# Reading a nanobody interface with holo-[acyl-carrier protein] synthase

The starting design was a nanobody that sat against its target, holo-[acyl-carrier protein] synthase, mainly through its CDR2 and CDR3 loops.

Target sequence: MADGLQTVKNWILDRHPERDDIAPDLDLIENRLIDSLSFVEFVFLLEQESGTAIQMETLEVESIRTLGAIEQHFFKAPAEVQA

Starting nanobody: EVQLVESGGGVVQPGGSLRLSCAASGFTLSDVAMYWYRQAAGIERELIASILLVGFTLYVKSVKGRFTISRDNSENTMYLQMNSLRAEDTGLYYCAKSAEGDTSLAGLLPKYIDYWGQGTLVTVSS

Structure prediction before any mutation:
């Protein structure tokens, strides 16, 4: 699970060489770290690494807004273990 | 001058259908990401659906399977086909566009929308 999230983070970083890291709460949309031209690749990567089938037609914006949200929605159980 | 003109709103019973149109002028609709938003009383505008630069469509969960976004490039018009309407779908429906050249996903957030239409009212009641 953590390895899958790291793979997603690395995919984003590979496209943004000006950054050496992404904090879990950094807004990926406002900082333009995900773009519409590569969005299909991004969703396929999320599906592959999380093992979760993702329908693009139902993808909620908030679920991909930060690495923390991606972890919560795709890589963790629905209820958080810690507050 | 950029204009977005929504039409097709009205009063419909639950379970009914409506088709909204968004006629665009001043730009080529297929060159930008386009969006439908709606606003119920006392609530911020919420994203409903989008059609991205490469033609992929995104929907929020509450409308998936009931609403279909599409466009007709020869008419420079975007559409929203709304089926199986519910009372919760009542609101003012806006079409919206991203800025030309913006390849980001920022238009999924209302504060980054370049232009808004005037809105067309949809009322779902018996």
């Amino acid at each position: 699970m953590a390895d899958g999230l790291q793979t997603v983070k690395n995919w984003i970083l590979d496209r943004h060489p000006e950054r050496d890291d992404i904090a879990p709460d950094l807004d990926l949309i406002e900082n333009r770290l995900i773009d519409s031209l590569s969005f299909v690749e991004f969703v396929f990567l999320l599906e592959q690494e999380s093992g979760t089938a993702i329908q693009m037609e139902t993808l909620e914006v908030e679920s991909i807004r930060t690495l923390g949200a991606i972890e919560q929605h795709f890589f963790k159980a629905p209820a958080e273990v810690q507050a | 001058e950029v204009q977005l003109v929504e039409s097709g709103g009205g009063v419909v019973q639950p379970g009914g259908s409506l088709r909204l149109s968004c006629a665009a002028s001043g730009f080529t609709l297929s060159d930008v990401a386009m969006y439908w938003y709606r606003q119920a009383a006392g609530i911020e505008r919420e994203l409903i659906a989008s059609i991205l630069l490469v033609g992929f469509t995104l929907y929020v969960k509450s409308v998936k399977g009931r609403f279909t976004i599409s466009r007709d490039n020869s008419e420079n018009t975007m559409y929203l086909q709304m089926n199986s309407l519910r009372a919760e779908d009542t609101g003012l429906y806006y079409c919206a566009k991203s800025a030309e050249g913006d390849t980001s996903l920022a238009g999924l957030l209302p504060k980054y929308i370049d232009y808004w239409g005037q809105g067309t009212l949809v009322t779902v009641s018996s």

In CDR2, the binder's Leu53, Phe56 and Leu58 covered a hydrophobic patch formed by target Leu37, Phe39, Val40 and Met56. In CDR3, Asp102 through Leu105 followed the target loop from Arg32 to Leu37. The binder's Leu108 and Leu109 leaned on helical target residues including Ile29 and Val61, while its Lys111 and Tyr112 met target Glu30. Numbering runs sequentially along each chain, without an antibody scheme.

Every structure and binding outcome here was computed, and none was measured in an experiment. Each mutant was built from the running best and compared with it.

## CDR2 beside the target's Leu37 and Phe39

With L58V, predicted binding was essentially unchanged. The binder's Leu58 had rested on target Phe39, whereas the shorter valine only grazed target Glu57. The salt bridge from binder Lys111 to target Glu30 also disappeared, suggesting that neither lost contact was critical here. The starting design remained the running best.

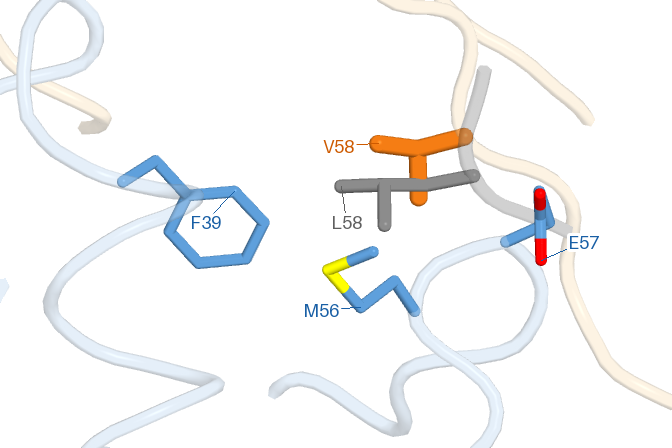
The L58V edit, with the old side chain in gray, the new one in orange, and target Phe39, Met56 and Glu57 in blue. These views use one predicted model apiece and draw its polar contacts as dashes; some don't hold up in repeat predictions, and the text doesn't count them.

The V54P mutant was predicted to bind more tightly and became the running best. Valine had only brushed target Ser36 and Leu37, but proline settled against Leu37. Next door, binder Leu53 gained a backbone hydrogen bond to target Ser36, although binder Leu58 lost contact with Phe39. Proline restricts the backbone and may have held CDR2 in a shape that suited this surface.

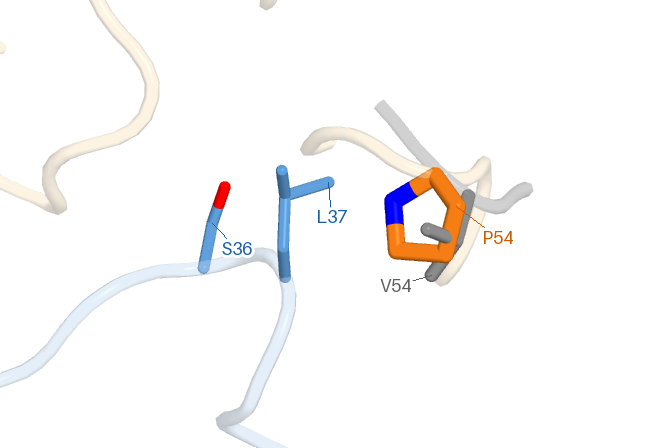
The V54P edit beside target Ser36 and Leu37.

## Hydrophobic contacts in CDR3 and CDR2

Combining L109I and I113A in CDR3 made predicted binding far weaker. The binder's Leu109 had lain against target Ile29, Glu30 and Arg65, while its Ile113 had no consistent target contact. The mutant could not be placed reliably, so there were no new contacts to interpret. Altered branching at 109 or lost internal support at 113 could have been responsible.

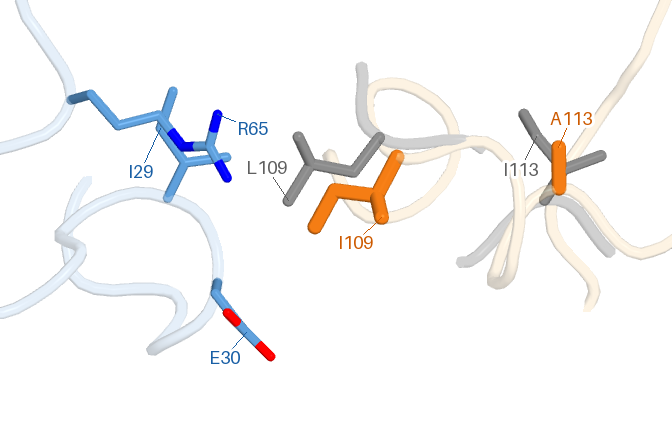
The L109I and I113A mutant laid onto the earlier design's pose, with target Ile29, Glu30 and Arg65.

After F56L and T57K in CDR2, predicted affinity was higher, and both edits were carried forward. Binder Phe56 had contacted target Phe39 and Met56, and leucine retained Phe39. Position 57 only skimmed target Glu57 before and after, while binder Leu52 gained contact with target Ser36. A smaller side chain at 56 may have let the loop settle better, but the two edits' contributions could not be separated.

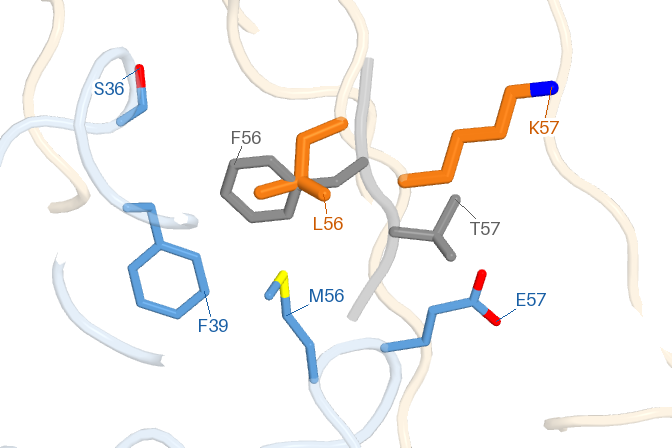
The F56L and T57K edits with target Ser36, Phe39, Met56 and Glu57.

The L108F edit in CDR3 reduced predicted binding. Phenylalanine kept leucine's contact with target Val61 and also reached target Ile29, but binder Leu105 lost its own contact with Ile29. The larger ring may have displaced a better-fitting neighbor, and the return of the salt bridge from binder Lys111 to target Glu30 did not compensate.

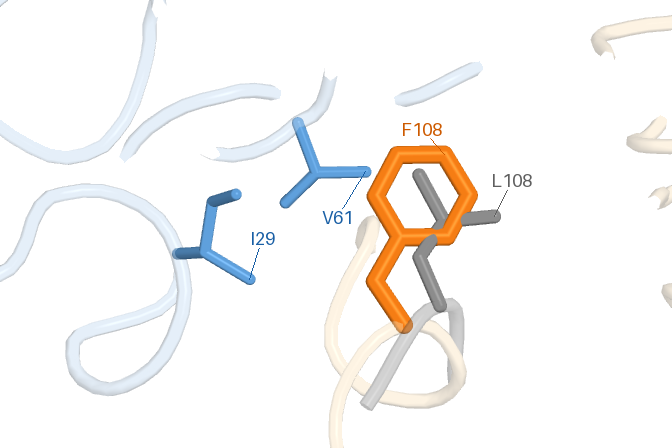
The L108F edit with target Ile29 and Val61.

## Around the binder's Tyr59 and Tyr112

A mutant carrying Y59I and L109V was predicted to bind more weakly. In CDR2, position 59 kept its hydrogen bond to target Glu57, a link between backbones that needs no particular side chain. In CDR3, valine scarcely reached target Ile29 and Arg65, where leucine had fitted closely. Lost reach was a plausible cause, though removing the tyrosine ring may also have mattered.

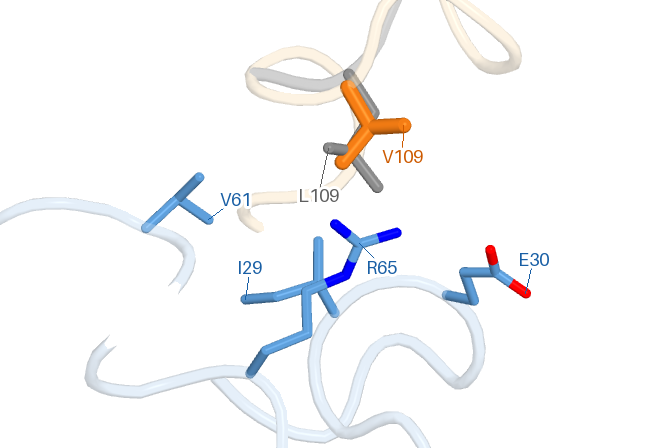
The L109V edit with target Ile29, Glu30, Val61 and Arg65.

Pairing Y59W with Y112V left predicted affinity much lower. The backbone bond from position 59 to target Glu57 again survived. Binder Tyr112, however, had both hydrogen-bonded to and lain against target Glu30, and valine offered only a glancing contact with target Arg32. Losing the ring and its hydroxyl probably hurt, although a cost from the bulky tryptophan could not be excluded.

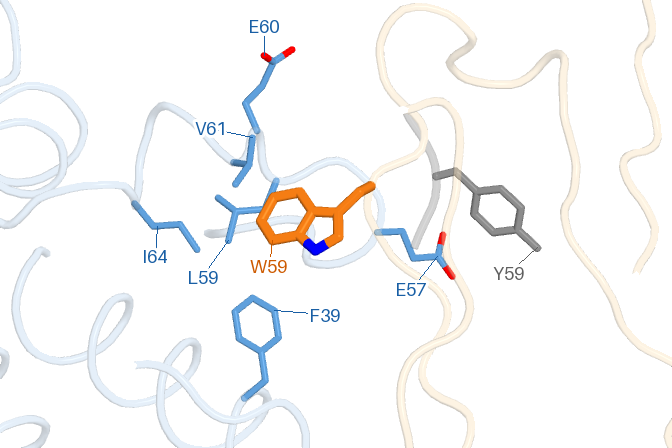
The Y59W edit with target Phe39, Glu57, Leu59, Glu60, Val61 and Ile64.

With L53W and Y112F together, the nanobody was predicted to bind worse. Phenylalanine lay against target Glu30 and Arg32 but lacked the hydroxyl for tyrosine's hydrogen bond. Tryptophan kept position 53's backbone bond to target Ser36 and reached target Leu37, which binder Pro54 then no longer contacted. Either loss might have outweighed the gains, which included binder Lys111's salt bridge to Glu30.

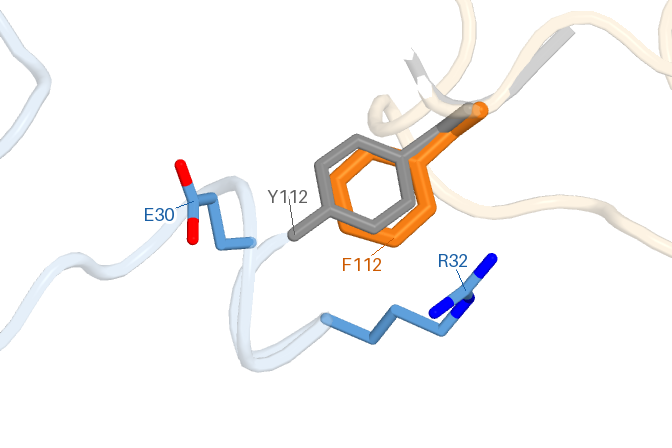
The Y112F edit beside target Glu30 and Arg32.

## CDR3 along the target's Arg32 loop

For D102Y, predicted binding was sharply reduced. The binder's Asp102 had formed a salt bridge with target Arg32, and the tyrosine mutant had no dependable modelled position on the target. Trading a compact negative charge for a large neutral ring likely removed an attraction that helped locate CDR3.

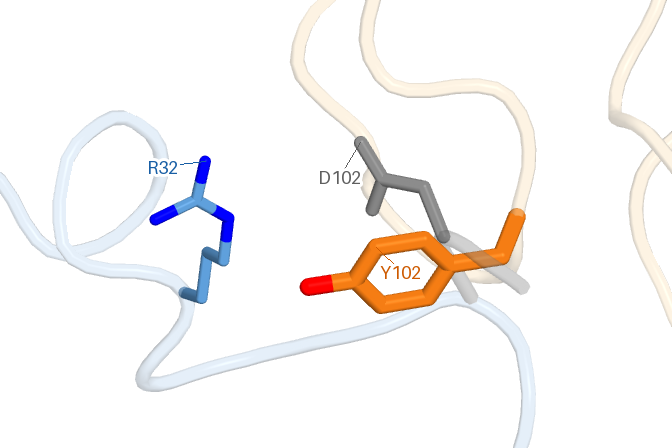
The D102Y edit with target Arg32.

The T103I mutant was predicted to bind far more weakly. Isoleucine preserved threonine's backbone hydrogen bonds to target Ser36 and its contact with Leu37, but replaced a hydrogen bond to target Asp35 with simple packing. A hydrocarbon is a poor partner for a carboxylate, which may explain the drop. Nearby, binder Ser104 and Ala106 lost contact with target Arg32, as did binder Leu109 with target Ile29, although binder Glu100 gained a salt bridge to Arg32.

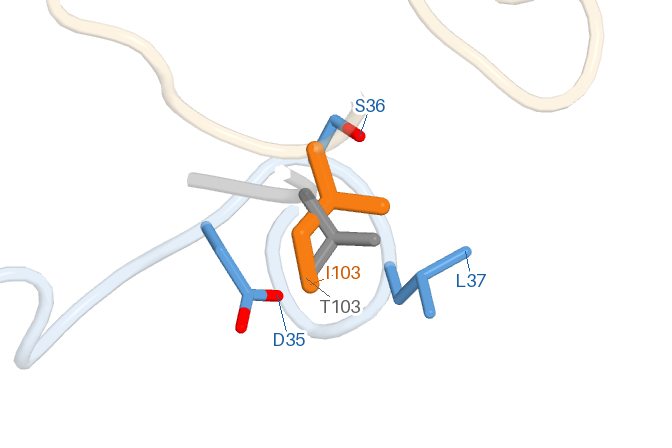
The T103I edit with target Asp35, Ser36 and Leu37.

L105V lowered predicted affinity greatly. The binder's Leu105 had nestled among target Ile29, Ile34, Ser36 and Phe39. Valine kept most of these contacts and the backbone hydrogen bond to Ile34, but fell short of Phe39, while binder Thr103 lost touch with target Leu37. This largely hydrophobic pocket seemed to need leucine's full length.

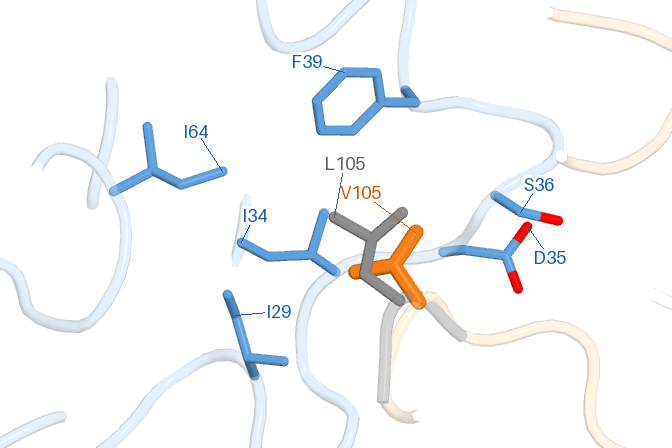
The L105V edit among target Ile29, Ile34, Asp35, Ser36, Phe39 and Ile64.

With S104G, predicted binding was much weaker. Serine had rested against target Arg32, whereas glycine hardly met the target, only brushing Ser36. The effects spread: binder Asp102 lost its salt bridge to Arg32, Ala106 its contact with that arginine, and Thr103 its hydrogen bond to target Asp35. Glycine's flexibility may have loosened this whole stretch of CDR3.

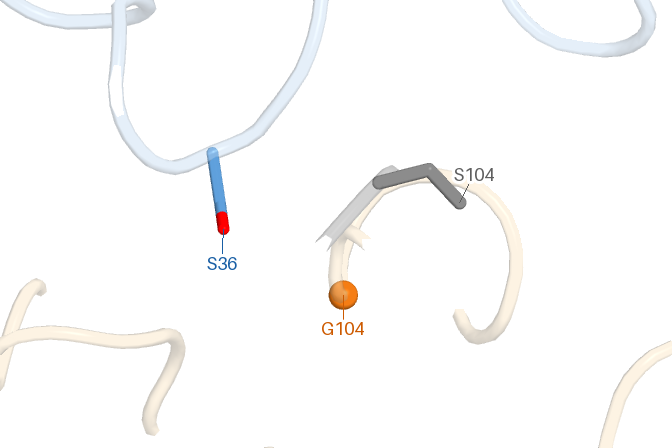
The S104G edit near target Ser36, with the old binder laid onto the new pose.

## Around the target's Ser36

The L52D mutant was predicted to bind far worse. In CDR2, Leu52 had sat against target Ser36, and with aspartate there, no trustworthy arrangement of the complex emerged. Burying a charge where a hydrophobic side chain had been may have been costly, but there were no new contacts to support that reading.

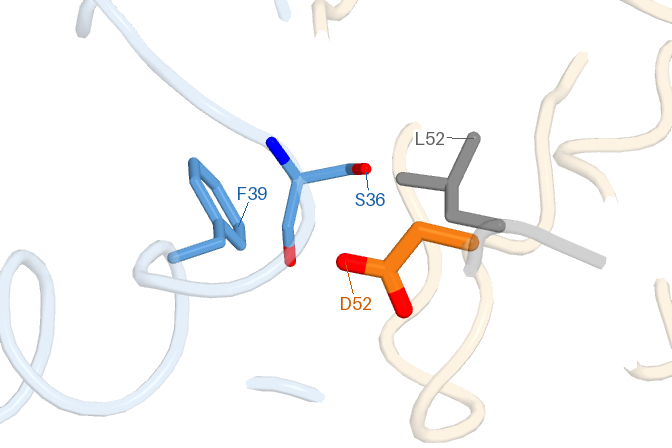
The L52D edit with target Ser36 and Phe39.

The A33N edit in CDR1 improved predicted binding and joined the running best. Alanine had made no lasting contact with the target, while asparagine formed a hydrogen bond to target Ser36. Its longer, polar side chain apparently supplied another partner for a serine already held by CDR2 and CDR3.

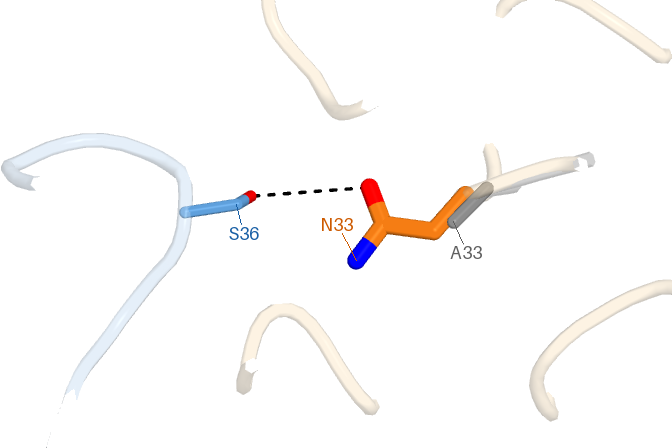
The A33N edit beside target Ser36.

## The target's Arg32 and hydrophobic surfaces

When S104E was combined with L108I, predicted affinity was far lower. Binder Ser104 had contacted target Arg32, and binder Leu108 target Val61, but the mutant's placement was too uncertain to read. Glutamate might seem a natural partner for arginine, yet it may have been too long for this site. Isoleucine's different branching could equally have contributed.

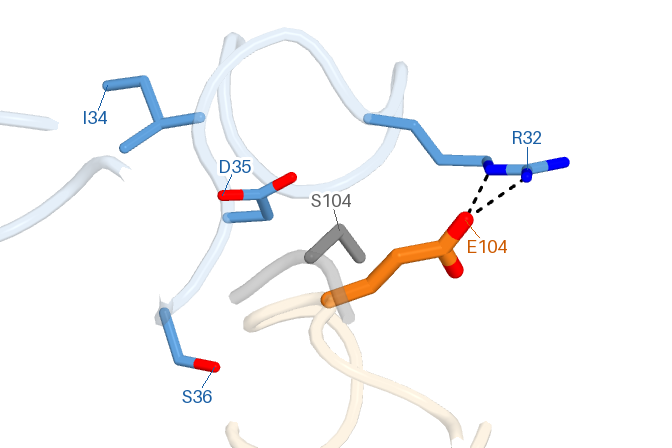
The S104E edit with target Arg32, Ile34, Asp35 and Ser36.

A106L in CDR3 gave weaker predicted binding. Leucine kept alanine's contact with target Arg32 and added Glu30, and binder Leu105 reached target Asp35. However, binder Thr103 lost its hydrogen bond to Asp35, while binder Pro54 and Lys64 lost their packing against target Leu37 and Glu57, respectively. The extra bulk may have shifted the nanobody's seating.

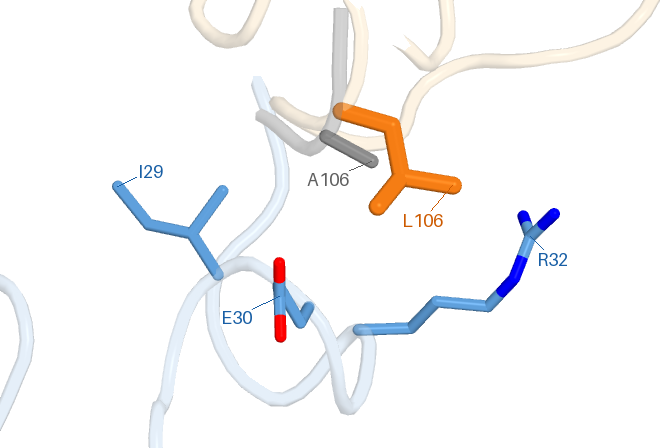
The A106L edit with target Ile29, Glu30 and Arg32.

The mutant with L53I and L56F in CDR2 was predicted to bind worse. Isoleucine retained the backbone bond to target Ser36 and added contact with Leu37. Binder Leu56 had by now been touching both target Phe39 and Met56, but phenylalanine met only Met56, and binder Leu52 came away from Ser36. This echoed the earlier F56L result, though neither mutant changed position 56 alone.

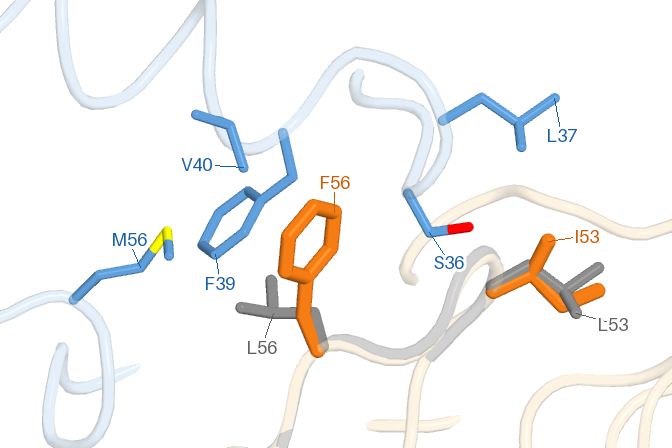
The L56F and L53I edits with target Ser36, Leu37, Phe39, Val40 and Met56.

## What the target wants from a binder

The best design overall carried A33N, V54P, F56L and T57K, and was predicted to bind far more tightly than the start, with a confidently modelled interface.

Its sequence: EVQLVESGGGVVQPGGSLRLSCAASGFTLSDVNMYWYRQAAGIERELIASILLPGLKLYVKSVKGRFTISRDNSENTMYLQMNSLRAEDTGLYYCAKSAEGDTSLAGLLPKYIDYWGQGTLVTVSS

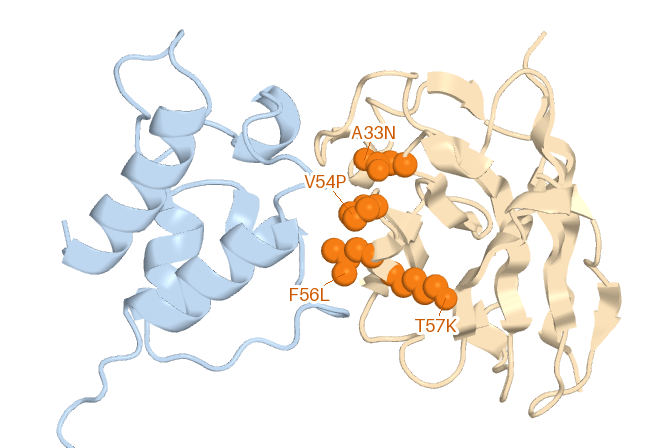
The whole final complex, with the target in pale blue, the binder in pale orange, and side chains that differ from the start as orange spheres.

The predictions favored a close fit to the target loop from Arg32 to Leu37. In the binder's CDR3, that meant a negative Asp102 for target Arg32, a hydroxyl-bearing Thr103 for target Asp35, a small Ser104 and Ala106, and a Leu105 long enough to reach target Phe39. Leucines at 108 and 109 suited the target's helices and Tyr112 suited its Glu30, though the evidence for 109 and 112 came only from paired edits.

The predicted gains came in CDR1 and CDR2: a polar Asn33 for target Ser36, a rigid Pro54 against target Leu37, and Leu56 together with Lys57 near target Phe39 and Glu57. Binder position 52 did better with hydrophobic leucine than with aspartate, while 58 tolerated valine.

The predictions argued against shortening binder Leu105, putting glycine at 104, replacing the polar groups at 102 and 103 with bulky ones, or enlarging 106 and 108. They favored new contacts that left CDR3's existing hydrogen bonds and packing intact.